Engineer: The target is a DinB family protein from Neobacillus, possibly a single domain of it: MVHLDAMKEKLAETRFILLKEISSFTDEDLNRAPYQNTWSVGQIGIHLYLSELFFTKSIMYGLTKSTDQEYLPKQKPLQLLTDRSFKVKAPDLLLPGTGPFPKKQIIQMLEESRTKLLDVLNTIDDELVLTIKAAKHPFLGSLPLNQWVETVYLHEKRHLDQIREIKAVIL

The starting design is a 68-residue minibinder: MEDFFDSFSELDVAEAMYEMAVETFESFMESLEEQGSPSEEQLELAEEMIENLADFEEDIQELKEEQQ

Here is the predicted structure of the unmutated complex.
């Protein structure tokens, strides 16, 4: 059974840790790339903002689609999202700018994108809709909307690990 | 930043998804070449990715026609 409240808790847990990590940087360190041609923590923050808006749009469009009762979407194994055997490149729409980005701006943007996501999720009266409706995923195909919500905090967790690696290099 | 969200059309989403799908498929196929002996599950996934690419292409074409 899908539990929307449990997914919101996972979103909140990951976001709390992310904001704590971002807050631990000075504005200067936030905008330092650890290596040439890599993102700073600030750029990762902007990417997370854009990505959350993108995921939110995908979920919104999925909620508006008709349900084909004969062909319900299948829950997918999500381990491909964590598989390090191939590279996944962010599309142009999700690339951050060059910065520098003030820390307060990044935190405000992340609060804005989270609010938009929660506004969409809060429109759902019957949480079973999340297992019945789907949106197309780049390589998983027709992905049920509950798993789209799961990709939000899995994606954020992956970048949180990246932020922690940057912190270890810069400190 | 509300402007970005409001201007983020269904066509924009579909094109971004397609871009990711192509890059992911190419990366996956490279990893299979390096492995040299793909599993049955991996071959089935590759077939699903190809079908997914075709589906995105159809969706993008339909969305472009709606913008006329």
């Amino acid at each position: 059974m899908v539990h929307l409240d449990a997914m919101k808790e996972k979103l909140a847990e990951t976001r709390f840790i992310l904001l704590k990590e971002i807050s631990s940087f000075t504005d200067e360190d936030l905008n330092r790339a650890p290596y040439q041609n890599t993102w700073s923590v600030g750029q990762i923050g902007i990417h997370l903002y854009l990505s959350e808006l993108f995921f939110t749009k995908s979920i919104m469009y999925g909620l508006t689609k008709s349900t084909d009762q004969e062909y319900l979407p299948k829950q997918k194994p999500l381990q491909l999202l964590t598989d390090r055997s191939f590279k996944v490149k962010a599309p142009d729409l999700l690339l951050p700018g060059t910065g520098p980005f003030p820390k307060k701006q990044i935190i405000q943007m992340l609060e804005e994108s989270r609010t938009k996501l929660l506004d969409v999720l809060n429109t759902i009266d019957d949480e079973l809709v999340l297992t019945i409706k789907a949106a197309k995923h780049p390589f998983l195909g027709s992905l049920p909307l509950n798993q789209w919500v799961e990709t939000v905090y899995l994606h954020e967790k992956r970048h949180l690990d990246q932020i922690r690696e940057i912190k270890a290099v810069i400190l | 930043m509300e402007d970005f969200f409001d201007s983020f059309s269904e066509l924009d989403v579909a094109e971004a998804m397609y871009e990711m799908a192509v890059e992911t498929f190419e990366s996956f196929m490279e990893s299979l070449e390096e492995q040299g002996s793909p599993s049955e599950e991996q071959l089935e996934l590759a077939e699903e990715m190809i079908e997914n690419l075709a589906d995105f292409e159809e969706d993008i074409q339909e969305l472009k026609e709606e913008q006329q």

What is the site like?

Analyst: The binder's opening loop lies against a helical face of the target that includes Leu53, Phe54 and Lys57. Its first helix runs from target Tyr61 past Pro91 to Phe86, and its second meets the target's Lys136 to Phe139 stretch. All structures and binding outcomes here are computed, not measured.

Engineer: The first step puts glutamine in place of binder Ser27 and tyrosine in place of Phe28. Upgrade or downgrade?

Analyst: Neither; a predicted sideways move. In the first helix, Gln27 keeps the hydrogen bond to the target's Lys87 backbone but loses contact with Phe86. Tyr28 remains aromatic and still meets that ring. The starting design stays the current lead.

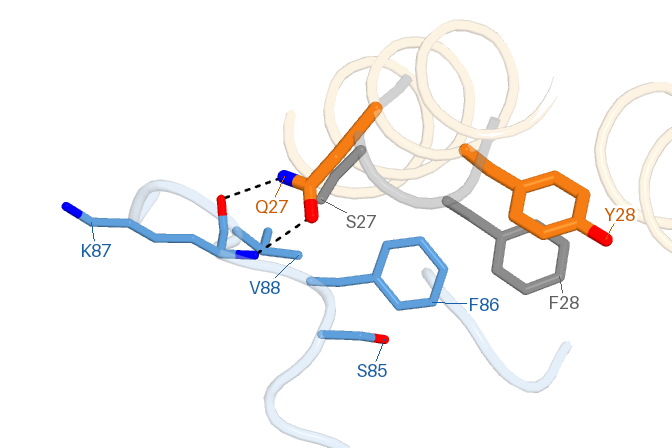
Gln27 and Tyr28 near target Phe86 and Lys87, with old side chains gray, new ones orange and target residues blue. Here and below, any dashes link polar atoms that lie close in one sampled model; some don't hold up in repeat predictions, and the text doesn't count them.

Engineer: Does binding improve with aspartate in place of Glu10 and methionine in place of Asp12?

Analyst: No, predicted binding is on a par. Early in the first helix, the shorter Asp10 still touches target Tyr61 but loses the backbone hydrogen bond to it and the salt bridge to Lys65, which suggests both are dispensable. Position 12 only grazes target Leu93 either way.

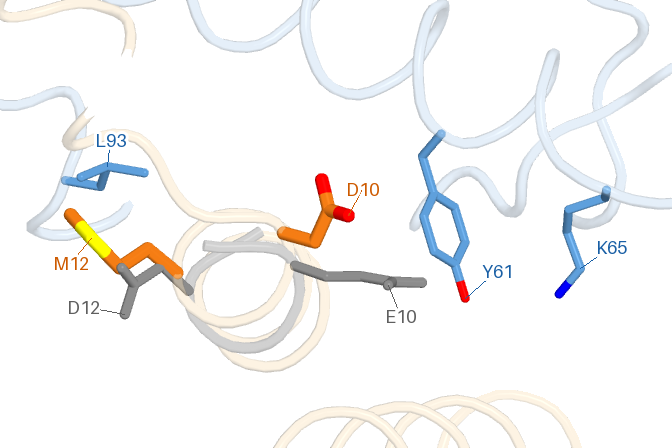
Asp10 and Met12 with target Tyr61, Lys65 and Leu93.

Engineer: How would tyrosine in place of Phe28 and glutamate in place of Asp59 change engagement?

Analyst: They leave modelled engagement unchanged. Tyr28 again rests on target Phe86, and Glu59, in the second helix, preserves the negative charge and the salt bridge to target Lys136.

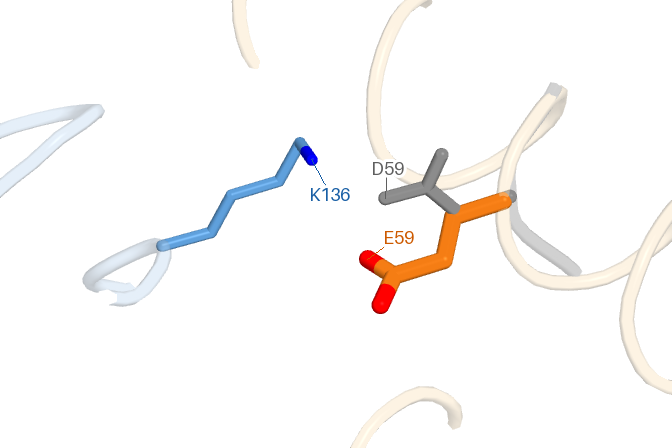
Glu59 beside target Lys136.

Engineer: With glutamate in place of Met1, phenylalanine in place of both Glu19 and Met20, and asparagine in place of Asp55, is binding more or less avid?

Analyst: Far less avid, by prediction, and the variant cannot be placed reliably. Met1 originally touches target Tyr49 and Met109, Glu19 and Met20 flank Pro91, and Asp55 meets Lys136. Added charge or bulk might disturb these contacts, but no single substitution can be blamed.

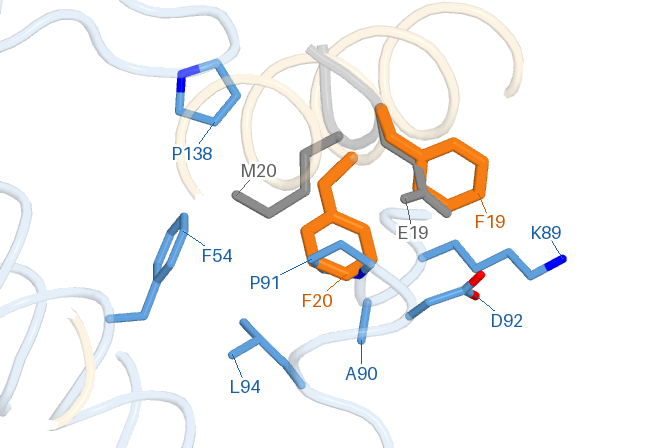
Phe19 and Phe20, laid onto the earlier pose, near target Phe54, Pro91 and Pro138.

Engineer: Is tryptophan in place of Phe8, with leucine in place of Met20, an upgrade or a downgrade?

Analyst: The prediction is a sideways move. In the loop, Trp8 keeps target Leu93, gives up Leu53, Phe54 and Lys57, and gains a backbone hydrogen bond to Tyr61. Leu20 stays on target Pro91 and Pro138 but loses Phe54. The contacts alone don't explain why these losses cost so little.

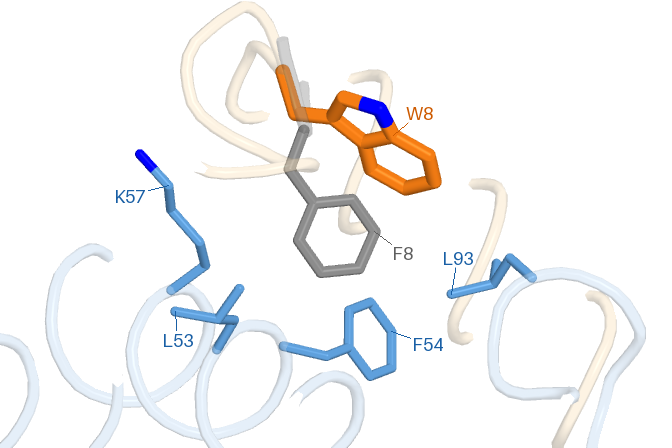
Trp8 with target Leu53, Phe54, Lys57 and Leu93.

Engineer: Do arginine in place of Glu10 and tyrosine in place of Ala16 improve on the current lead?

Analyst: No, predicted binding declines sharply, and no trustworthy arrangement emerges. Ala16 nestles among target Phe54, Pro91 and Leu93, where a large ring may not fit. Arginine also puts a positive charge where glutamate pairs with target Lys65. Either could be responsible.

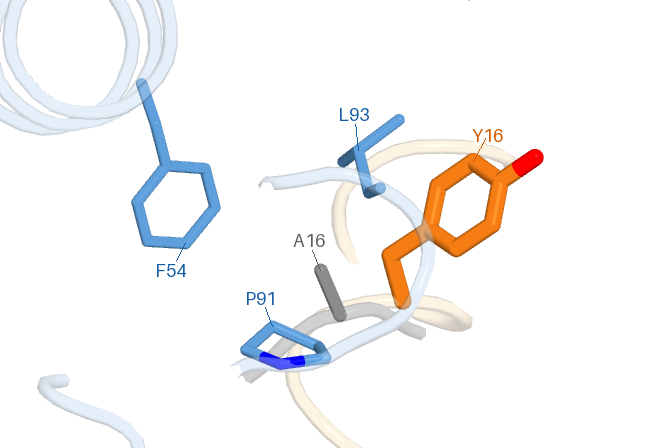
Tyr16 with target Phe54, Pro91 and Leu93.

Engineer: How does engagement change with valine in place of Met1, isoleucine in place of Phe5, and aspartate in place of both Glu2 and Glu10?

Analyst: It weakens in the model. Phe5 lies against target Leu53, Thr56, Lys57, Met60 and Lys116, whereas Ile5 only brushes Tyr49. Val1 leaves target Tyr49 and Met109, Asp2 loses the Lys116 salt bridge, and Asp10 pairs with Lys57 instead of Lys65. A loosened loop is the likely cause.

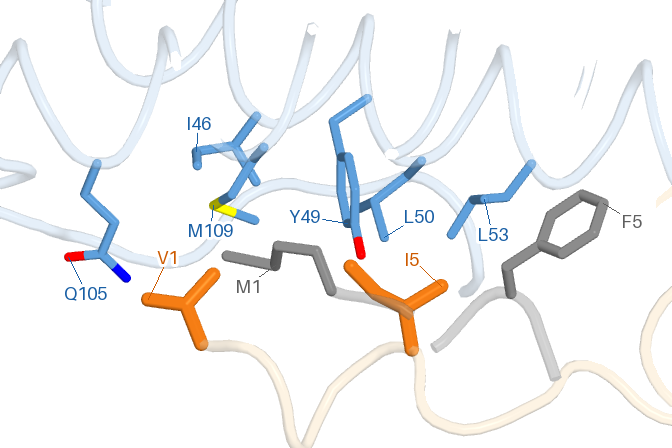
Ile5 and Val1 near target Tyr49, Leu53 and Met109, with the old binder laid onto the new pose.

Engineer: After phenylalanine in place of Met20 and threonine in place of Asp55, does it bind more or less avidly?

Analyst: Apparently neither; predicted binding looks unchanged. Phe20 keeps the target's Pro91 and Pro138 and trades Phe54 for Val88, while Thr55 still touches Lys136. So a ring can fit at 20, and 55 seems not to need a charge.

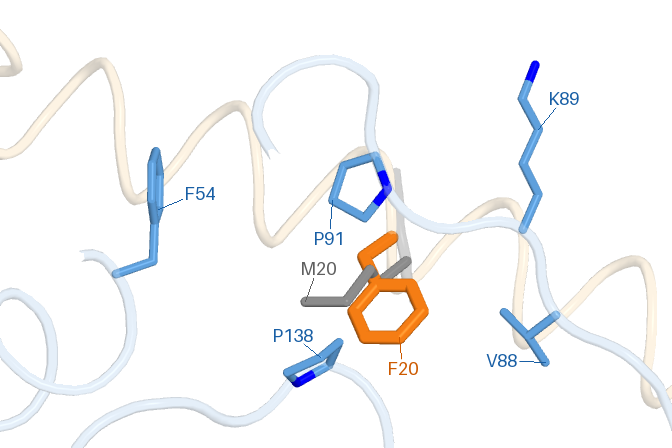
Phe20 among target Phe54, Val88, Pro91 and Pro138.

Engineer: Tyrosine in place of Glu23 and leucine in place of Asn52: upgrade or downgrade?

Analyst: A predicted upgrade, and both carry forward into the current lead. In the first helix, Glu23 hardly reaches target Lys89, while Tyr23 lies along Lys87, Val88 and Lys89. In the second, Leu52 exchanges hydrogen bonds to the target's His137 and Pro138 backbone for contact with Lys136, Pro138, Phe139 and Gly141. Burying more nonpolar surface probably helps, though the credit can't be divided.

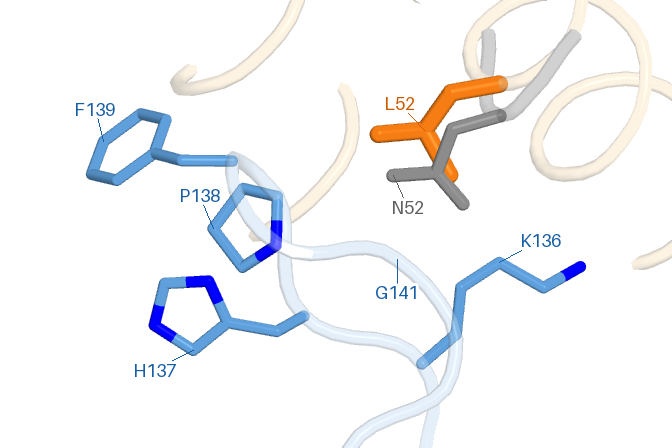
Leu52 with target Lys136, Pro138, Phe139 and Gly141.

Engineer: Has binding improved with threonine in place of Glu19 and isoleucine in place of Tyr23?

Analyst: No, it is predicted to decline. Thr19 nearly lets go of target Pro91 and loses a hydrogen bond to the Asp92 backbone, though it removes a like-charge pairing with that residue. Ile23 keeps only target Lys89. The thinner contact along this stretch may outweigh the charge relief.

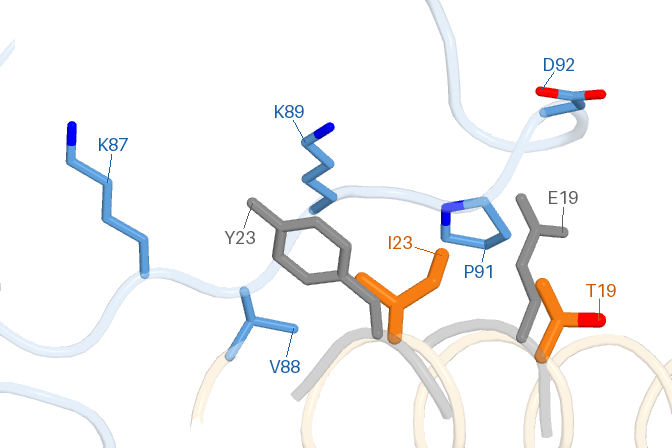
Ile23 and Thr19 near target Lys87, Lys89, Pro91 and Asp92.

Engineer: What happens to engagement with methionine in place of Ser9, threonine in place of Val13, aspartate in place of Met17 and isoleucine in place of Ala21?

Analyst: Predicted engagement weakens greatly, leaving the binder's position uncertain. In the current lead, Ser9 skims target Tyr61, Val13 meets Phe54, Ala21 meets Pro138, and Met17 touches Phe54, Pro138 and Trp148. Burying aspartate's charge among those nonpolar residues could be costly, but it is only one suspect.

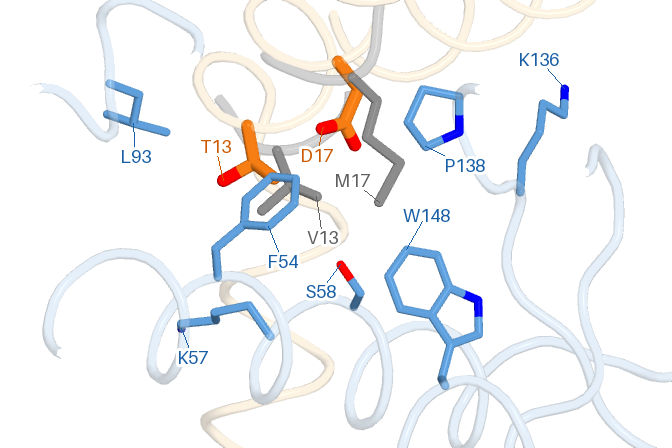
Asp17 and Thr13, laid onto the earlier pose, near target Phe54, Pro138 and Trp148.

Engineer: With methionine in place of both Phe4 and Phe5, arginine in place of Ala16 and glycine in place of Glu19, is binding more or less avid?

Analyst: Much less avid, the model suggests. Met4 loses target Leu53 and scarcely meets Leu50, while Met5 keeps only Leu53. Binder Phe8 loses most of its partners too. Arg16 and Gly19 both give up target Pro91. The loop's rings look like anchors, although the helix substitutions may contribute.

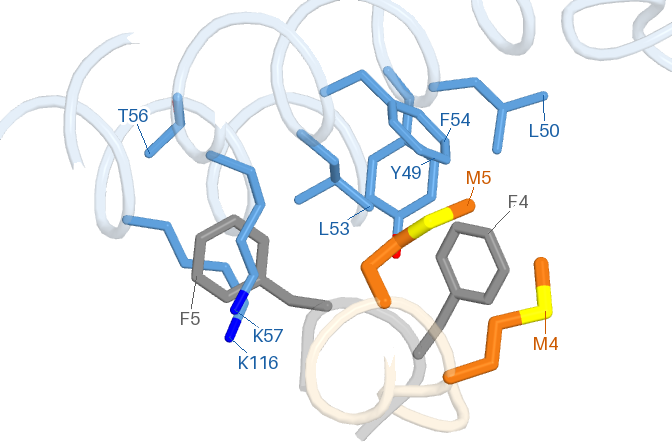
Met4 and Met5 near target Leu50, Leu53 and Lys57.

Engineer: Take glutamate in place of Asp6, arginine in place of Glu10, tyrosine in place of Ala16 and valine in place of Asp55. Upgrade or downgrade?

Analyst: A large predicted downgrade, without a dependable placement. In the current lead, Asp6 only skirts target Lys57, and Asp55 touches Lys136. Arg10 and Tyr16 recur from an earlier step with the same result, implicating that pair without separating charge reversal from crowding.

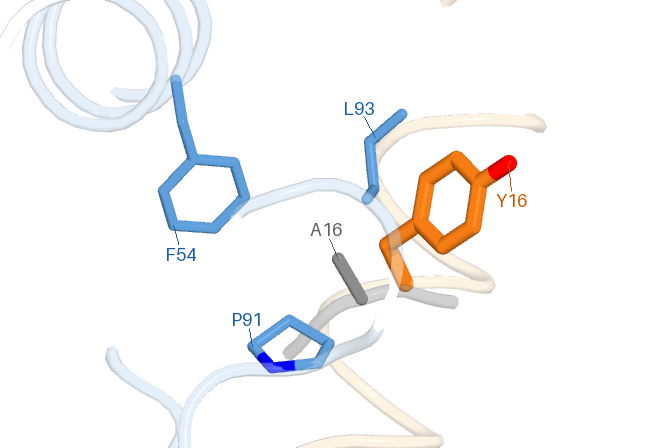
Tyr16 beside target Phe54, Pro91 and Leu93.

Engineer: Do alanine in place of Met20 and methionine in place of Tyr23 improve binding?

Analyst: No, computed binding is on a par. Even alanine reaches target Pro91 and Pro138, so size at 20 seems flexible. Met23 keeps only target Lys89, suggesting that tyrosine's wider footprint is optional.

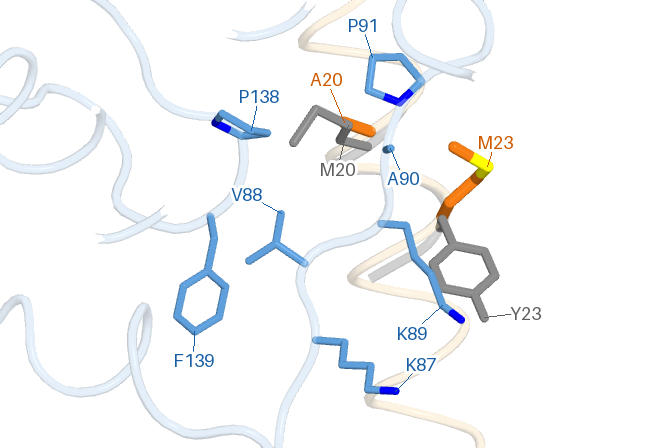
Ala20 and Met23 near target Lys89, Pro91 and Pro138.

Engineer: How is engagement affected by phenylalanine in place of Ala21, glutamate in place of Phe56, and tryptophan in place of both Asp55 and Asp59?

Analyst: It weakens severely in the prediction, and the arrangement becomes unreliable. These positions all face the target's Lys136 to Pro138 stretch. The new rings may crowd it, Glu56 replaces a nonpolar contact with a charge, and Trp59 cannot form the Lys136 salt bridge. Their effects can't be separated.

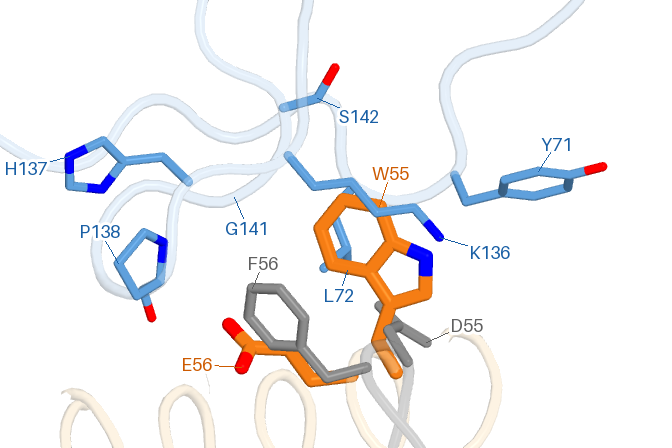
Trp55 and Glu56, near target Lys136, His137 and Pro138.

Engineer: After methionine in place of Phe8 and leucine in place of Tyr23, does it bind more or less avidly?

Analyst: More avidly, by prediction, so both join the current lead. Met8 keeps target Phe54 and Lys57, plus backbone hydrogen bonds to Lys57 and Tyr61. It releases Leu53 and Leu93, and binder Phe4 picks up the latter. Leu23 touches only target Lys89. A flexible methionine may let the loop settle, but the contacts don't clearly explain the gain.

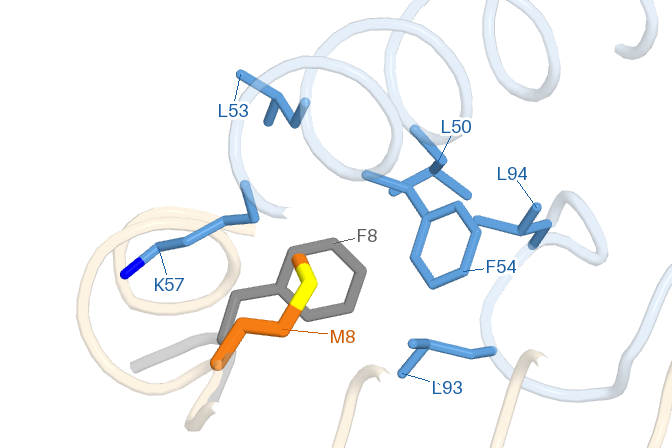
Met8 among target Leu53, Phe54, Lys57 and Leu93.

Engineer: Is tyrosine in place of Leu23, with glutamate in place of Asp59, an upgrade or a downgrade?

Analyst: A predicted downgrade. Tyr23 now reaches only target Lys89, and Glu59 keeps the Lys136 salt bridge. Farther away, binder Phe4 loses target Leu50, Leu53 and Leu93, while Phe5 gains Leu50, Phe54 and Leu93. That loop rearrangement may matter, since the local contacts offer no explanation.

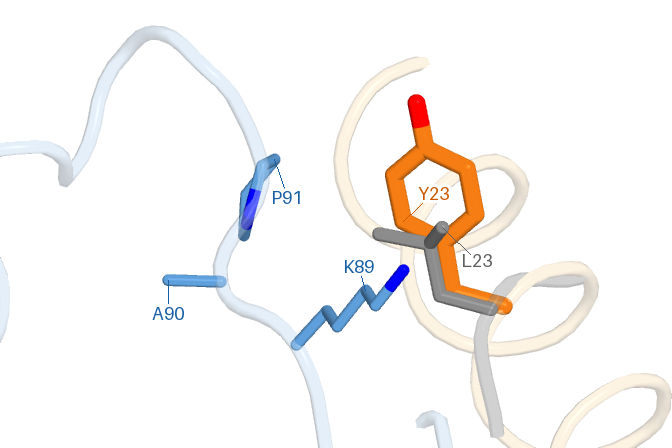
Tyr23 near target Lys89, Ala90 and Pro91.

Engineer: Does binding improve with lysine in place of Ser9, threonine in place of Met17, asparagine in place of Asp55 and leucine in place of Phe56?

Analyst: Yes, predicted binding improves, and all four carry forward. Lys9, like serine, only brushes target Tyr61. Thr17 keeps Pro138 but leaves Phe54 and Trp148. Asn55 loses a backbone hydrogen bond and most contact with target Lys136, and Leu56 keeps Lys136 while releasing His137 and Pro138. These mostly shrinking contacts don't account for the gain.

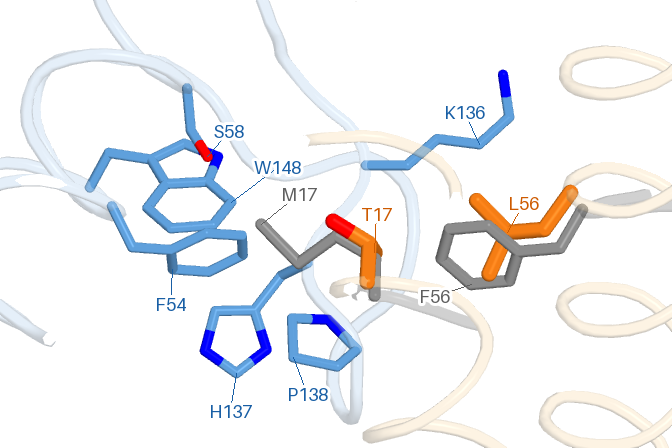
Thr17 and Leu56 near target Phe54, Lys136, Pro138 and Trp148.

Engineer: Which design is best overall?

Analyst: That last variant, with a confidently modelled interface and far better predicted binding than the start. It carries Met8, Lys9, Thr17, Leu23, Leu52, Asn55 and Leu56: MEDFFDSMKELDVAEATYEMAVLTFESFMESLEEQGSPSEEQLELAEEMIELLANLEEDIQELKEEQQ

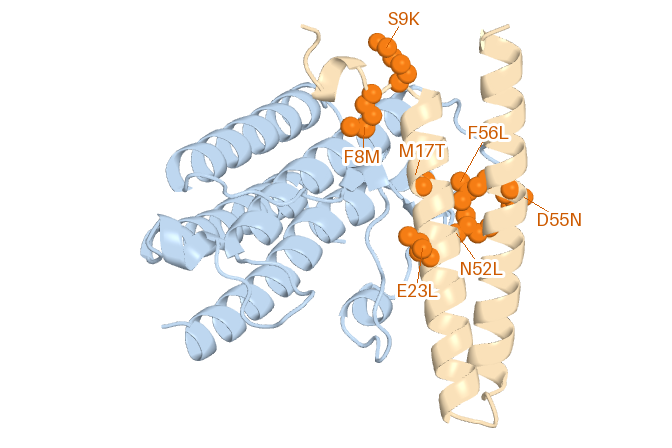
The final complex, with the target pale blue, the binder pale orange and side chains that differ from the start as orange spheres.

Engineer: What does this target want from a binder?

Analyst: The predictions favor an aromatic anchor in the loop: binder Phe4 and Phe5 on the target surface around Leu53, with methionine at 8 against Phe54 and Lys57. Along the first helix, they favor small residues at 16 and 21, uncharged ones at 17 and 20 against target Pro138, glutamate at 19 beside Pro91, and leucine at 23 on Lys89. In the second helix, they favor leucine at 52 and 56 around target Lys136, and an acid at 59 to pair with it.

They disfavor replacing the loop's anchoring rings, adding bulk at 16 or 21, reversing the charge at 10, and putting acids at 17 or 56. Every substitution comes in combination with others, so these preferences are inferences.